The binder covered a helical surface of the MazG nucleotide pyrophosphohydrolase domain-containing protein from Caldanaerobius, where a band of aromatic and aliphatic side chains ran between two polar, charged ends. None of the binders described here was made or assayed, and all structures and binding effects were computed predictions.

Target sequence: MIKEMEERIDRLLIDKGFKKEWDMIYTSLSRDWGEQFAMKVLKFYLMALITSEIGEYINAVKKGLGAQEEQEEWADIFIRLMNIPILDRFDAQKAVEGKMDKNEKRPYMYGTPQEGKR

Starting sequence of the 88-residue minibinder: MSKKDKEKKKQRKELKKILKILRKAEKKLKKRKKQGNKNFDEIIKKVSGKNKMGAKQLKSAKKAYLGTADKLLYVLSPIMKKIEKKLK

Two binder helices formed the interface. The first ran from Gln11, beside target Ser28, Arg31 and Asp32, to Glu42, beside target Lys62. The second ran back from Tyr65, on target Ile54, Gly55 and Ile58, to Lys86, on target Trp33. Each variant was compared with the parent sequence, meaning the best design at that point. All replacements were in the binder, and target residues are identified as such throughout.

With aspartate installed in place of both Lys28 and Asn39, the variant was predicted to be a superior binder. Asn39 had rested against target Lys62, whereas Asp39 added a salt bridge to it and a hydrogen bond to target Asn59. Position 28 only grazed target Ser52 in either form. The new charge pair may have outweighed two losses, the salt bridge from Arg32 to target Glu56 and the hydrogen bond from Gln35 to target Asn59, although neither replacement was examined alone. Both were carried forward.

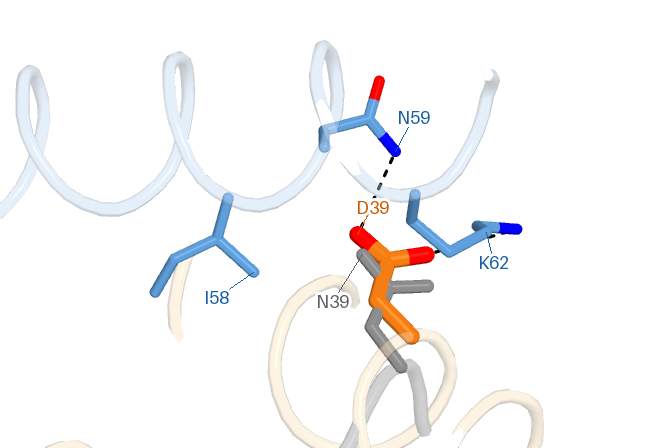
Aspartate (orange) in place of Asn39 (gray), with target Ile58, Asn59 and Lys62 in blue. Throughout, dashed lines are the polar contacts of just the one model drawn; only those that persist from model to model count as bonds in the text.

Arginine in place of Glu14 and tryptophan in place of Glu42 probably left the binder holding the target more tightly, according to the prediction. Arg14 stayed against target Met24 and Ser28 and hydrogen-bonded to the serine, while Gln11 lost a bond to it. The arginine lay near the like-charged target Arg31, whose salt bridge passed from Glu14 to Glu7. Trp42 exchanged a salt bridge with target Lys62 for packing against it. The contributions could not be separated, and both replacements entered the parent sequence.

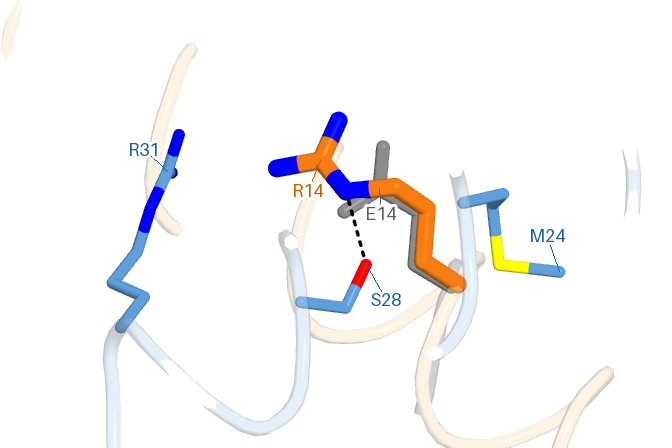
Arginine in place of Glu14, with target Met24, Ser28 and Arg31.

Predicted affinity with leucine in place of Arg32, lysine in place of Gln35 and histidine in place of Leu72 showed a large decline from the parent sequence. The variant could not be placed reliably on the target, so its contacts were unknown. Leu72 had lain against target Met47 and Thr51, where a polar ring might fit poorly, but the other replacements also altered residues at the interface.

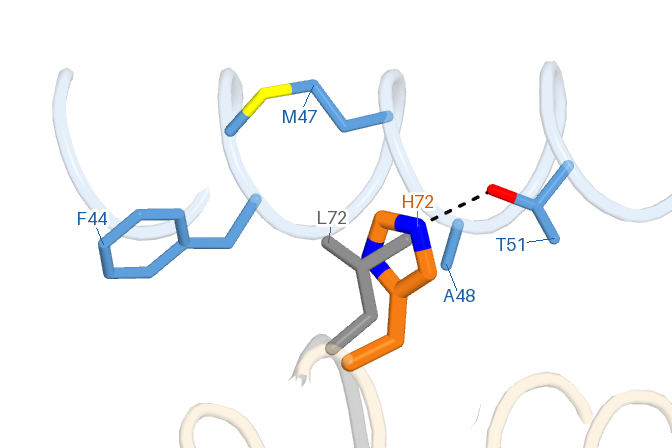
Histidine in place of Leu72, with target Phe44, Met47, Ala48 and Thr51.

With arginine in place of Lys86, the variant was expected to be a roughly equivalent binder. Both side chains formed a salt bridge with target Asp32 and lay against target Trp33, suggesting that either long, positively charged residue could serve. Lys86 was retained.

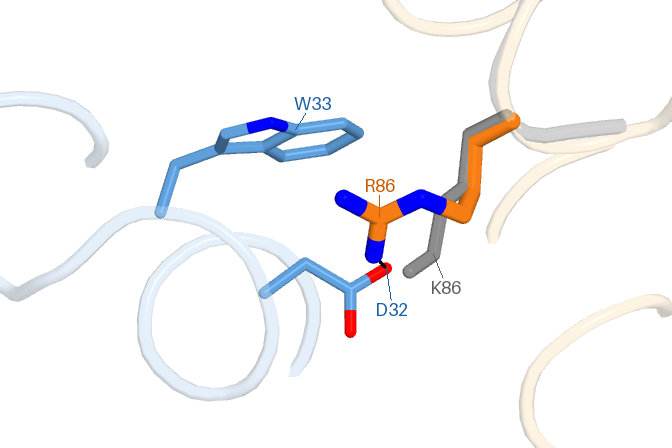
Arginine in place of Lys86, with target Asp32 and Trp33.

Methionine in place of Lys82 left modelled binding about as tight as before. Like lysine, it contacted target Trp33 and Phe37. These rings presumably needed only a flexible nonpolar chain, which the methylene groups of lysine already supplied. The parent sequence was unchanged.

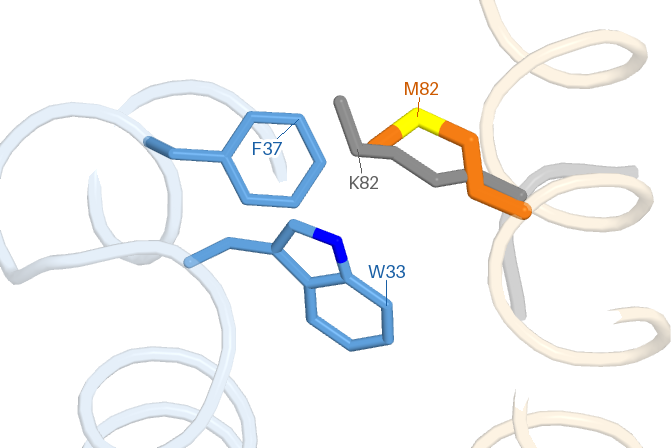
Methionine in place of Lys82, with target Trp33 and Phe37.

For tyrosine in place of both Phe40 and Ile83, with histidine in place of Lys86, computed affinity fell far below that of the parent sequence. No dependable binding arrangement emerged. Tyrosine may have been too bulky for the site of Ile83 against target Leu29 and Trp33, and the shorter, mostly neutral histidine would be a poor partner for target Asp32. An effect at position 40, previously against target Ile58, could not be excluded.

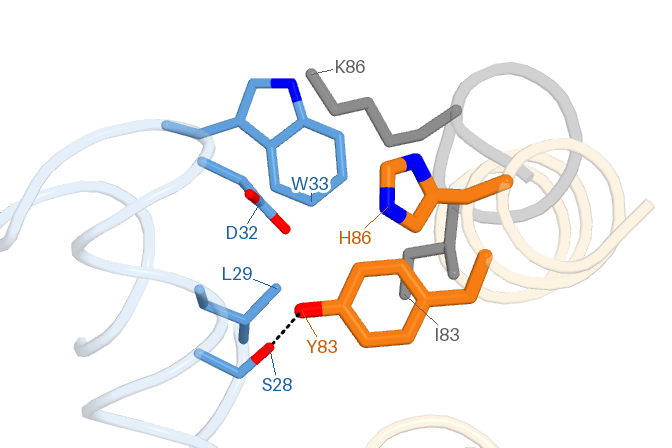
Tyrosine in place of Ile83 and histidine in place of Lys86, with target Ser28, Leu29, Asp32 and Trp33.

With methionine installed in place of Ile43, the design was predicted to be a better binder. Isoleucine had made no consistent contact, and methionine only brushed target Ile58, which hardly explained the gain. Elsewhere, however, Tyr65 acquired a hydrogen bond to the backbone of target Thr51, so the benefit may have come indirectly from the seating of the helices. Met43 was carried forward.

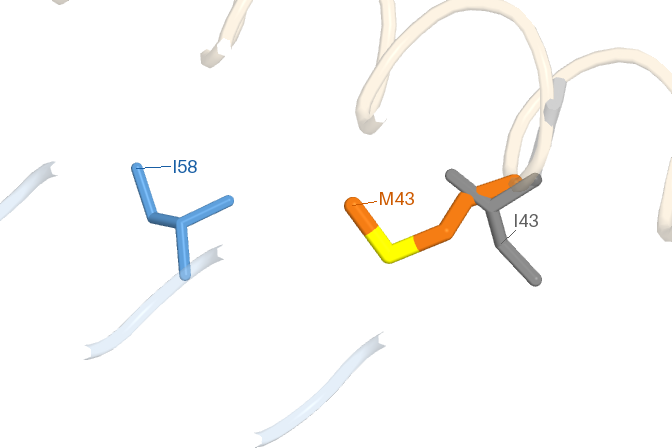
Methionine in place of Ile43, with target Ile58.

Alanine in place of Lys17, asparagine in place of Asp39 and phenylalanine in place of Tyr65 were expected to leave the binder attached much less tightly. Ala17 scarcely reached target Met24, on which lysine had rested. Asn39 kept the hydrogen bond to target Asn59 but not the salt bridge to target Lys62. Phe65 preserved the ring contacts but lacked the hydroxyl that bonded to target Thr51. Any of these losses could have contributed, and a restored salt bridge from Arg32 to target Glu56 did not compensate.

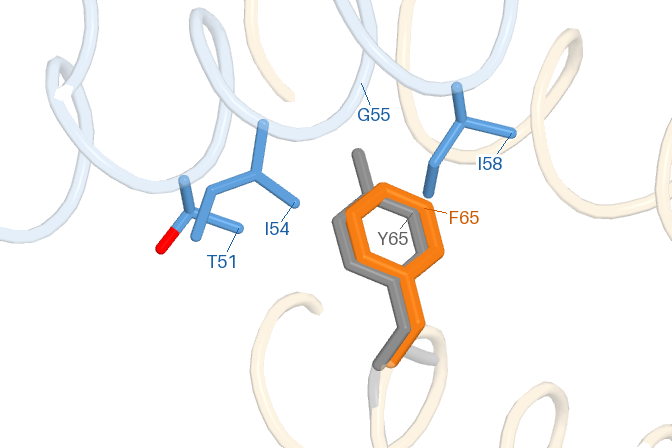
Phenylalanine in place of Tyr65, with target Thr51, Ile54, Gly55 and Ile58.

Predicted affinity with alanine in place of both Glu26 and Ser60, and aspartate in place of Trp42, improved over the parent sequence. Asp42 added a salt bridge to target Lys62, giving that lysine a carboxylate partner alongside Asp39. Positions 26 and 60 made no lasting target contact before or after, although alanine might have stabilized their helices. All three replacements were kept, with their individual effects unresolved.

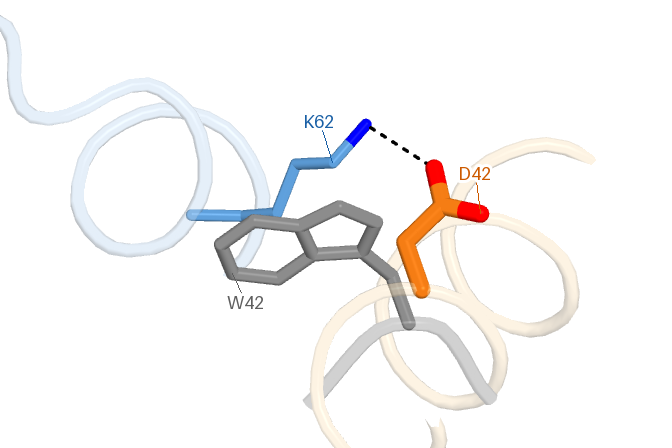
Aspartate in place of Trp42, with target Lys62.

With leucine in place of Ile18 and asparagine in place of Asp42, the variant was modelled as a far inferior binder. Its position on the target was uncertain. Ile18 had fitted among target Met24, Ile25 and Leu29, and different branching may have disturbed that fit. Asparagine also removed a charge that had paired with target Lys62.

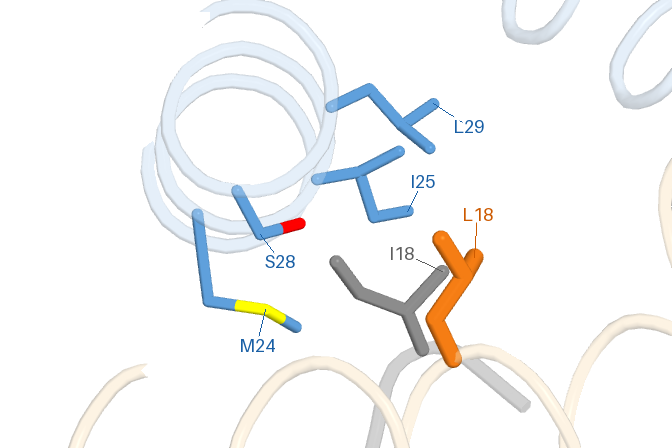
Leucine in place of Ile18, with target Met24, Ile25, Ser28 and Leu29.

Lysine in place of Arg32 and alanine in place of Ser77 probably left binding about as tight, by prediction. Lys32 kept the contacts with target Ser52 and Glu56 and lost that with target Gly55, apparently at little cost. Neither residue at position 77 engaged the target consistently. The replacements were not adopted.

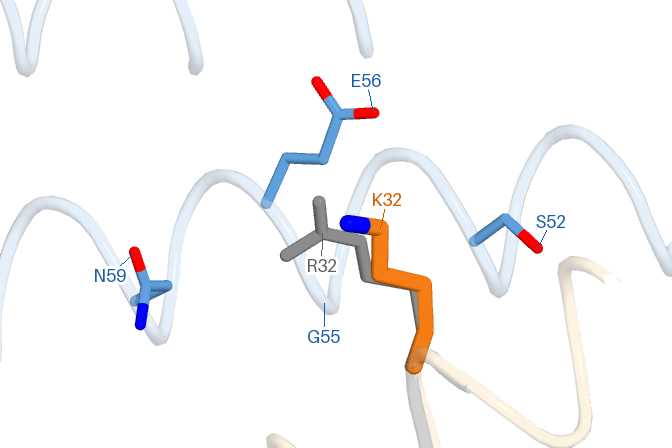
Lysine in place of Arg32, with target Ser52, Gly55, Glu56 and Asn59.

For threonine in place of Ile18 and histidine in place of Asp39, computed affinity declined steeply from the parent sequence. Thr18 hydrogen-bonded to target Ser28 and the backbone of target Met24, but offered less nonpolar surface to a hydrophobic patch. His39 still bonded to target Asn59 but formed no salt bridge with target Lys62, and Tyr65 lost its backbone hydrogen bond. The new polar contacts seemed a poor exchange for those given up.

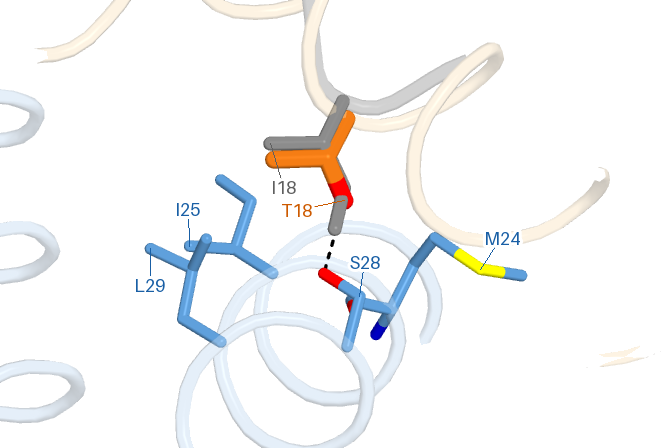
Threonine in place of Ile18, with target Met24, Ile25, Ser28 and Leu29.

With valine in place of Leu22, tryptophan in place of Gln57 and histidine in place of Thr68, the variant was predicted to be a much poorer binder. The shorter Val22 no longer reached target Val41 and Tyr45, and position 57 remained without a stable contact. His68 hydrogen-bonded to target Thr51, which Thr68 had only grazed, while Tyr65 lost both its bond and its packing there. Histidine may therefore have displaced tyrosine, adding to the loss of hydrophobic contact.

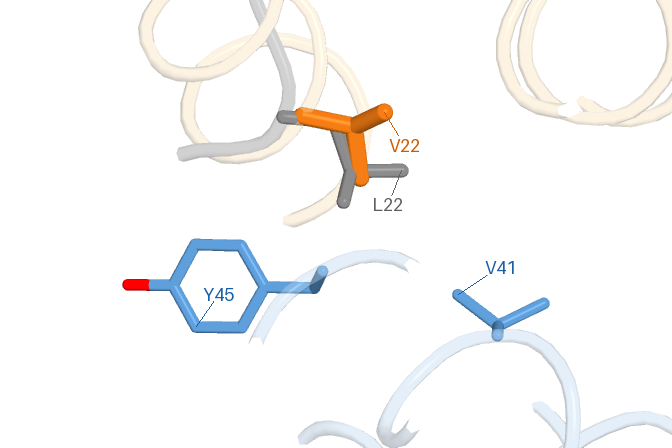
Valine in place of Leu22, with target Val41 and Tyr45.

Isoleucine in place of Leu22, asparagine in place of Gln35 and leucine in place of Tyr65 left modelled binding far weaker. Ile22 lost target Tyr45 and scarcely met target Val41, and Asn35 lost a marginal contact with target Asn59. Leu65 could not hydrogen-bond to target Thr51 and only skimmed target Ile54 and Ile58. Asp39 and Phe40 also parted from target Asn59 and Ile58, respectively, suggesting a broad loosening of the interface.

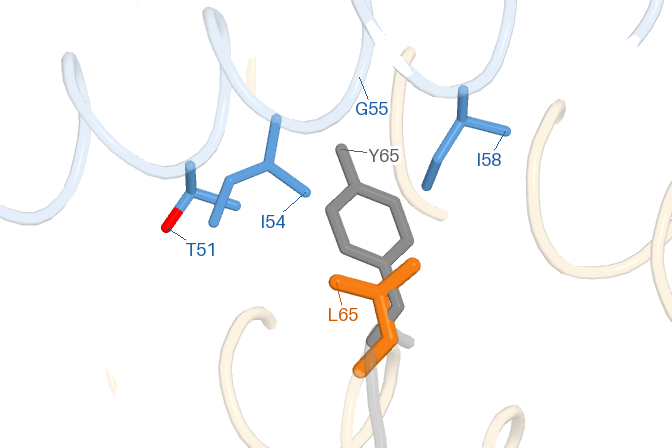
Leucine in place of Tyr65, with target Thr51, Ile54, Gly55 and Ile58.

Expected affinity with glutamate in place of Lys17, leucine in place of Met43 and valine in place of Leu76 dropped sharply from the parent sequence. Glu17 still rested on target Met24, and Leu43 touched target Lys62, as Met43 by then did. Val76, however, largely withdrew from target Phe44, and the Tyr65 hydrogen bond disappeared. This was consistent with Met43 supporting that bond, although the cause was not isolated.

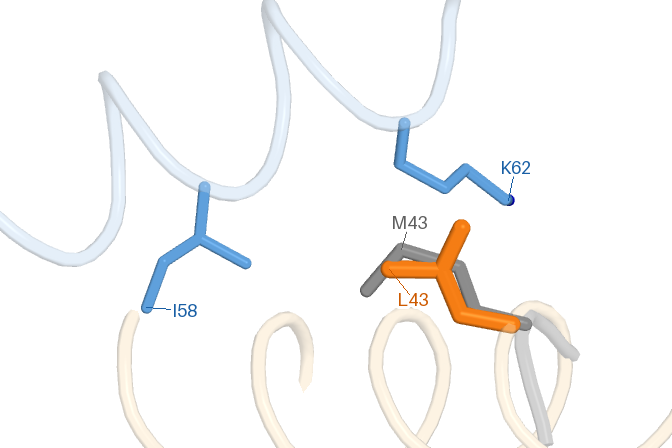
Leucine in place of Met43, with target Ile58 and Lys62.

With lysine in place of Arg32 as the sole replacement, the variant was predicted to be a comparable binder. Lys32 formed a salt bridge with target Glu56 but lost contact with target Gly55, and Asp39 no longer packed against target Asn59. The added charge pair brought no evident net benefit, and Arg32 stayed.

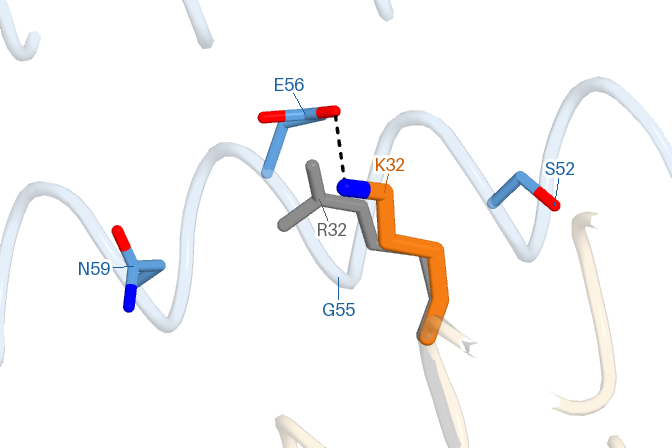
Lysine in place of Arg32, with target Ser52, Gly55, Glu56 and Asn59.

Methionine in place of Phe40 and valine in place of Leu72 were computed to leave the binder holding about as tightly. Met40 maintained the contact with target Ile58, while Val72 kept target Met47 and exchanged target Thr51 for target Ala48. Both sites appeared to tolerate these nonpolar alternatives, but neither replacement was carried forward.

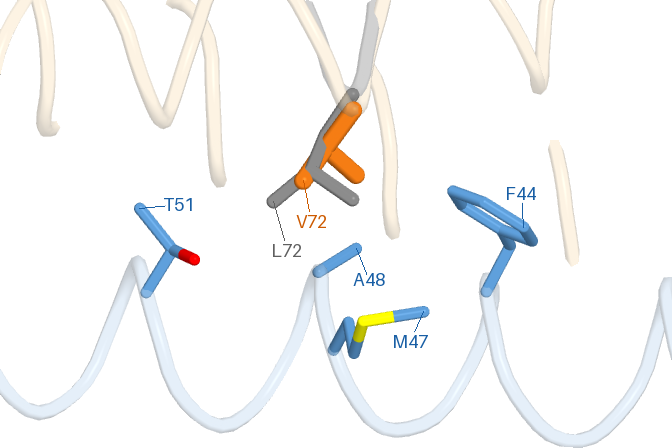
Valine in place of Leu72, with target Phe44, Met47, Ala48 and Thr51.

For phenylalanine in place of Leu22, glutamate in place of Arg32 and leucine in place of Phe40, predicted affinity showed a large decline from the parent sequence. Glu32 brought a negative charge close to target Glu56, a likely source of repulsion. Leu40 still met target Ile58. Phe22 kept the contacts of leucine and added target Ile25, but its bulk may have shifted the helices, since Tyr65 lost its hydrogen bond and Ile79 left target Phe37.

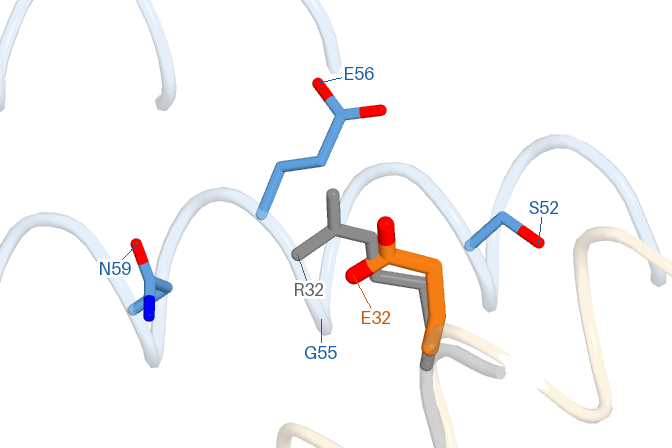
Glutamate in place of Arg32, with target Ser52, Gly55, Glu56 and Asn59.

The best design overall differed from the start by Arg14, Ala26, Asp28, Asp39, Asp42, Met43 and Ala60. It was predicted to bind far better than the starting sequence, and its interface was modelled with confidence.

Final sequence: MSKKDKEKKKQRKRLKKILKILRKAAKDLKKRKKQGNKDFDDMIKKVSGKNKMGAKQLKAAKKAYLGTADKLLYVLSPIMKKIEKKLK

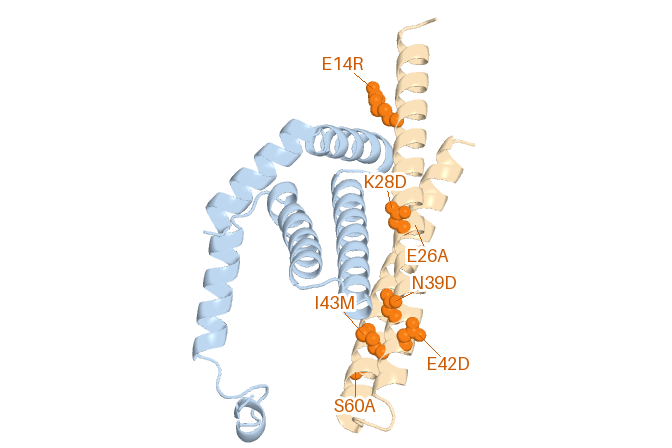
The final complex, with the target in pale blue, the binder in pale orange and the side chains that differ from the start as orange spheres.

Taken together, the predictions favored a nonpolar binder face with Ile18 against target Met24, Ile25 and Leu29, Leu22 against target Val41 and Tyr45, Leu76 against target Phe44 and Ile83 against target Trp33. They also favored aspartates at positions 39 and 42 beside target Lys62, and tyrosine at 65 bonded to the backbone of target Thr51, apparently assisted by methionine at 43. Lysine or arginine served at 32 and 86, lysine or methionine at 82, and methionine at 40 was tolerated together with valine at 72. A salt bridge to target Glu56 conferred no clear advantage.

The predictions disfavored variants that changed the size or branching of residues 18, 22, 76 or 83, removed the Tyr65 hydroxyl, replaced Asp39 or Asp42 with a neutral residue, or put glutamate at 32 or histidine at 72 or 86. Each of these replacements was accompanied by others, so their individual penalties remained inferences.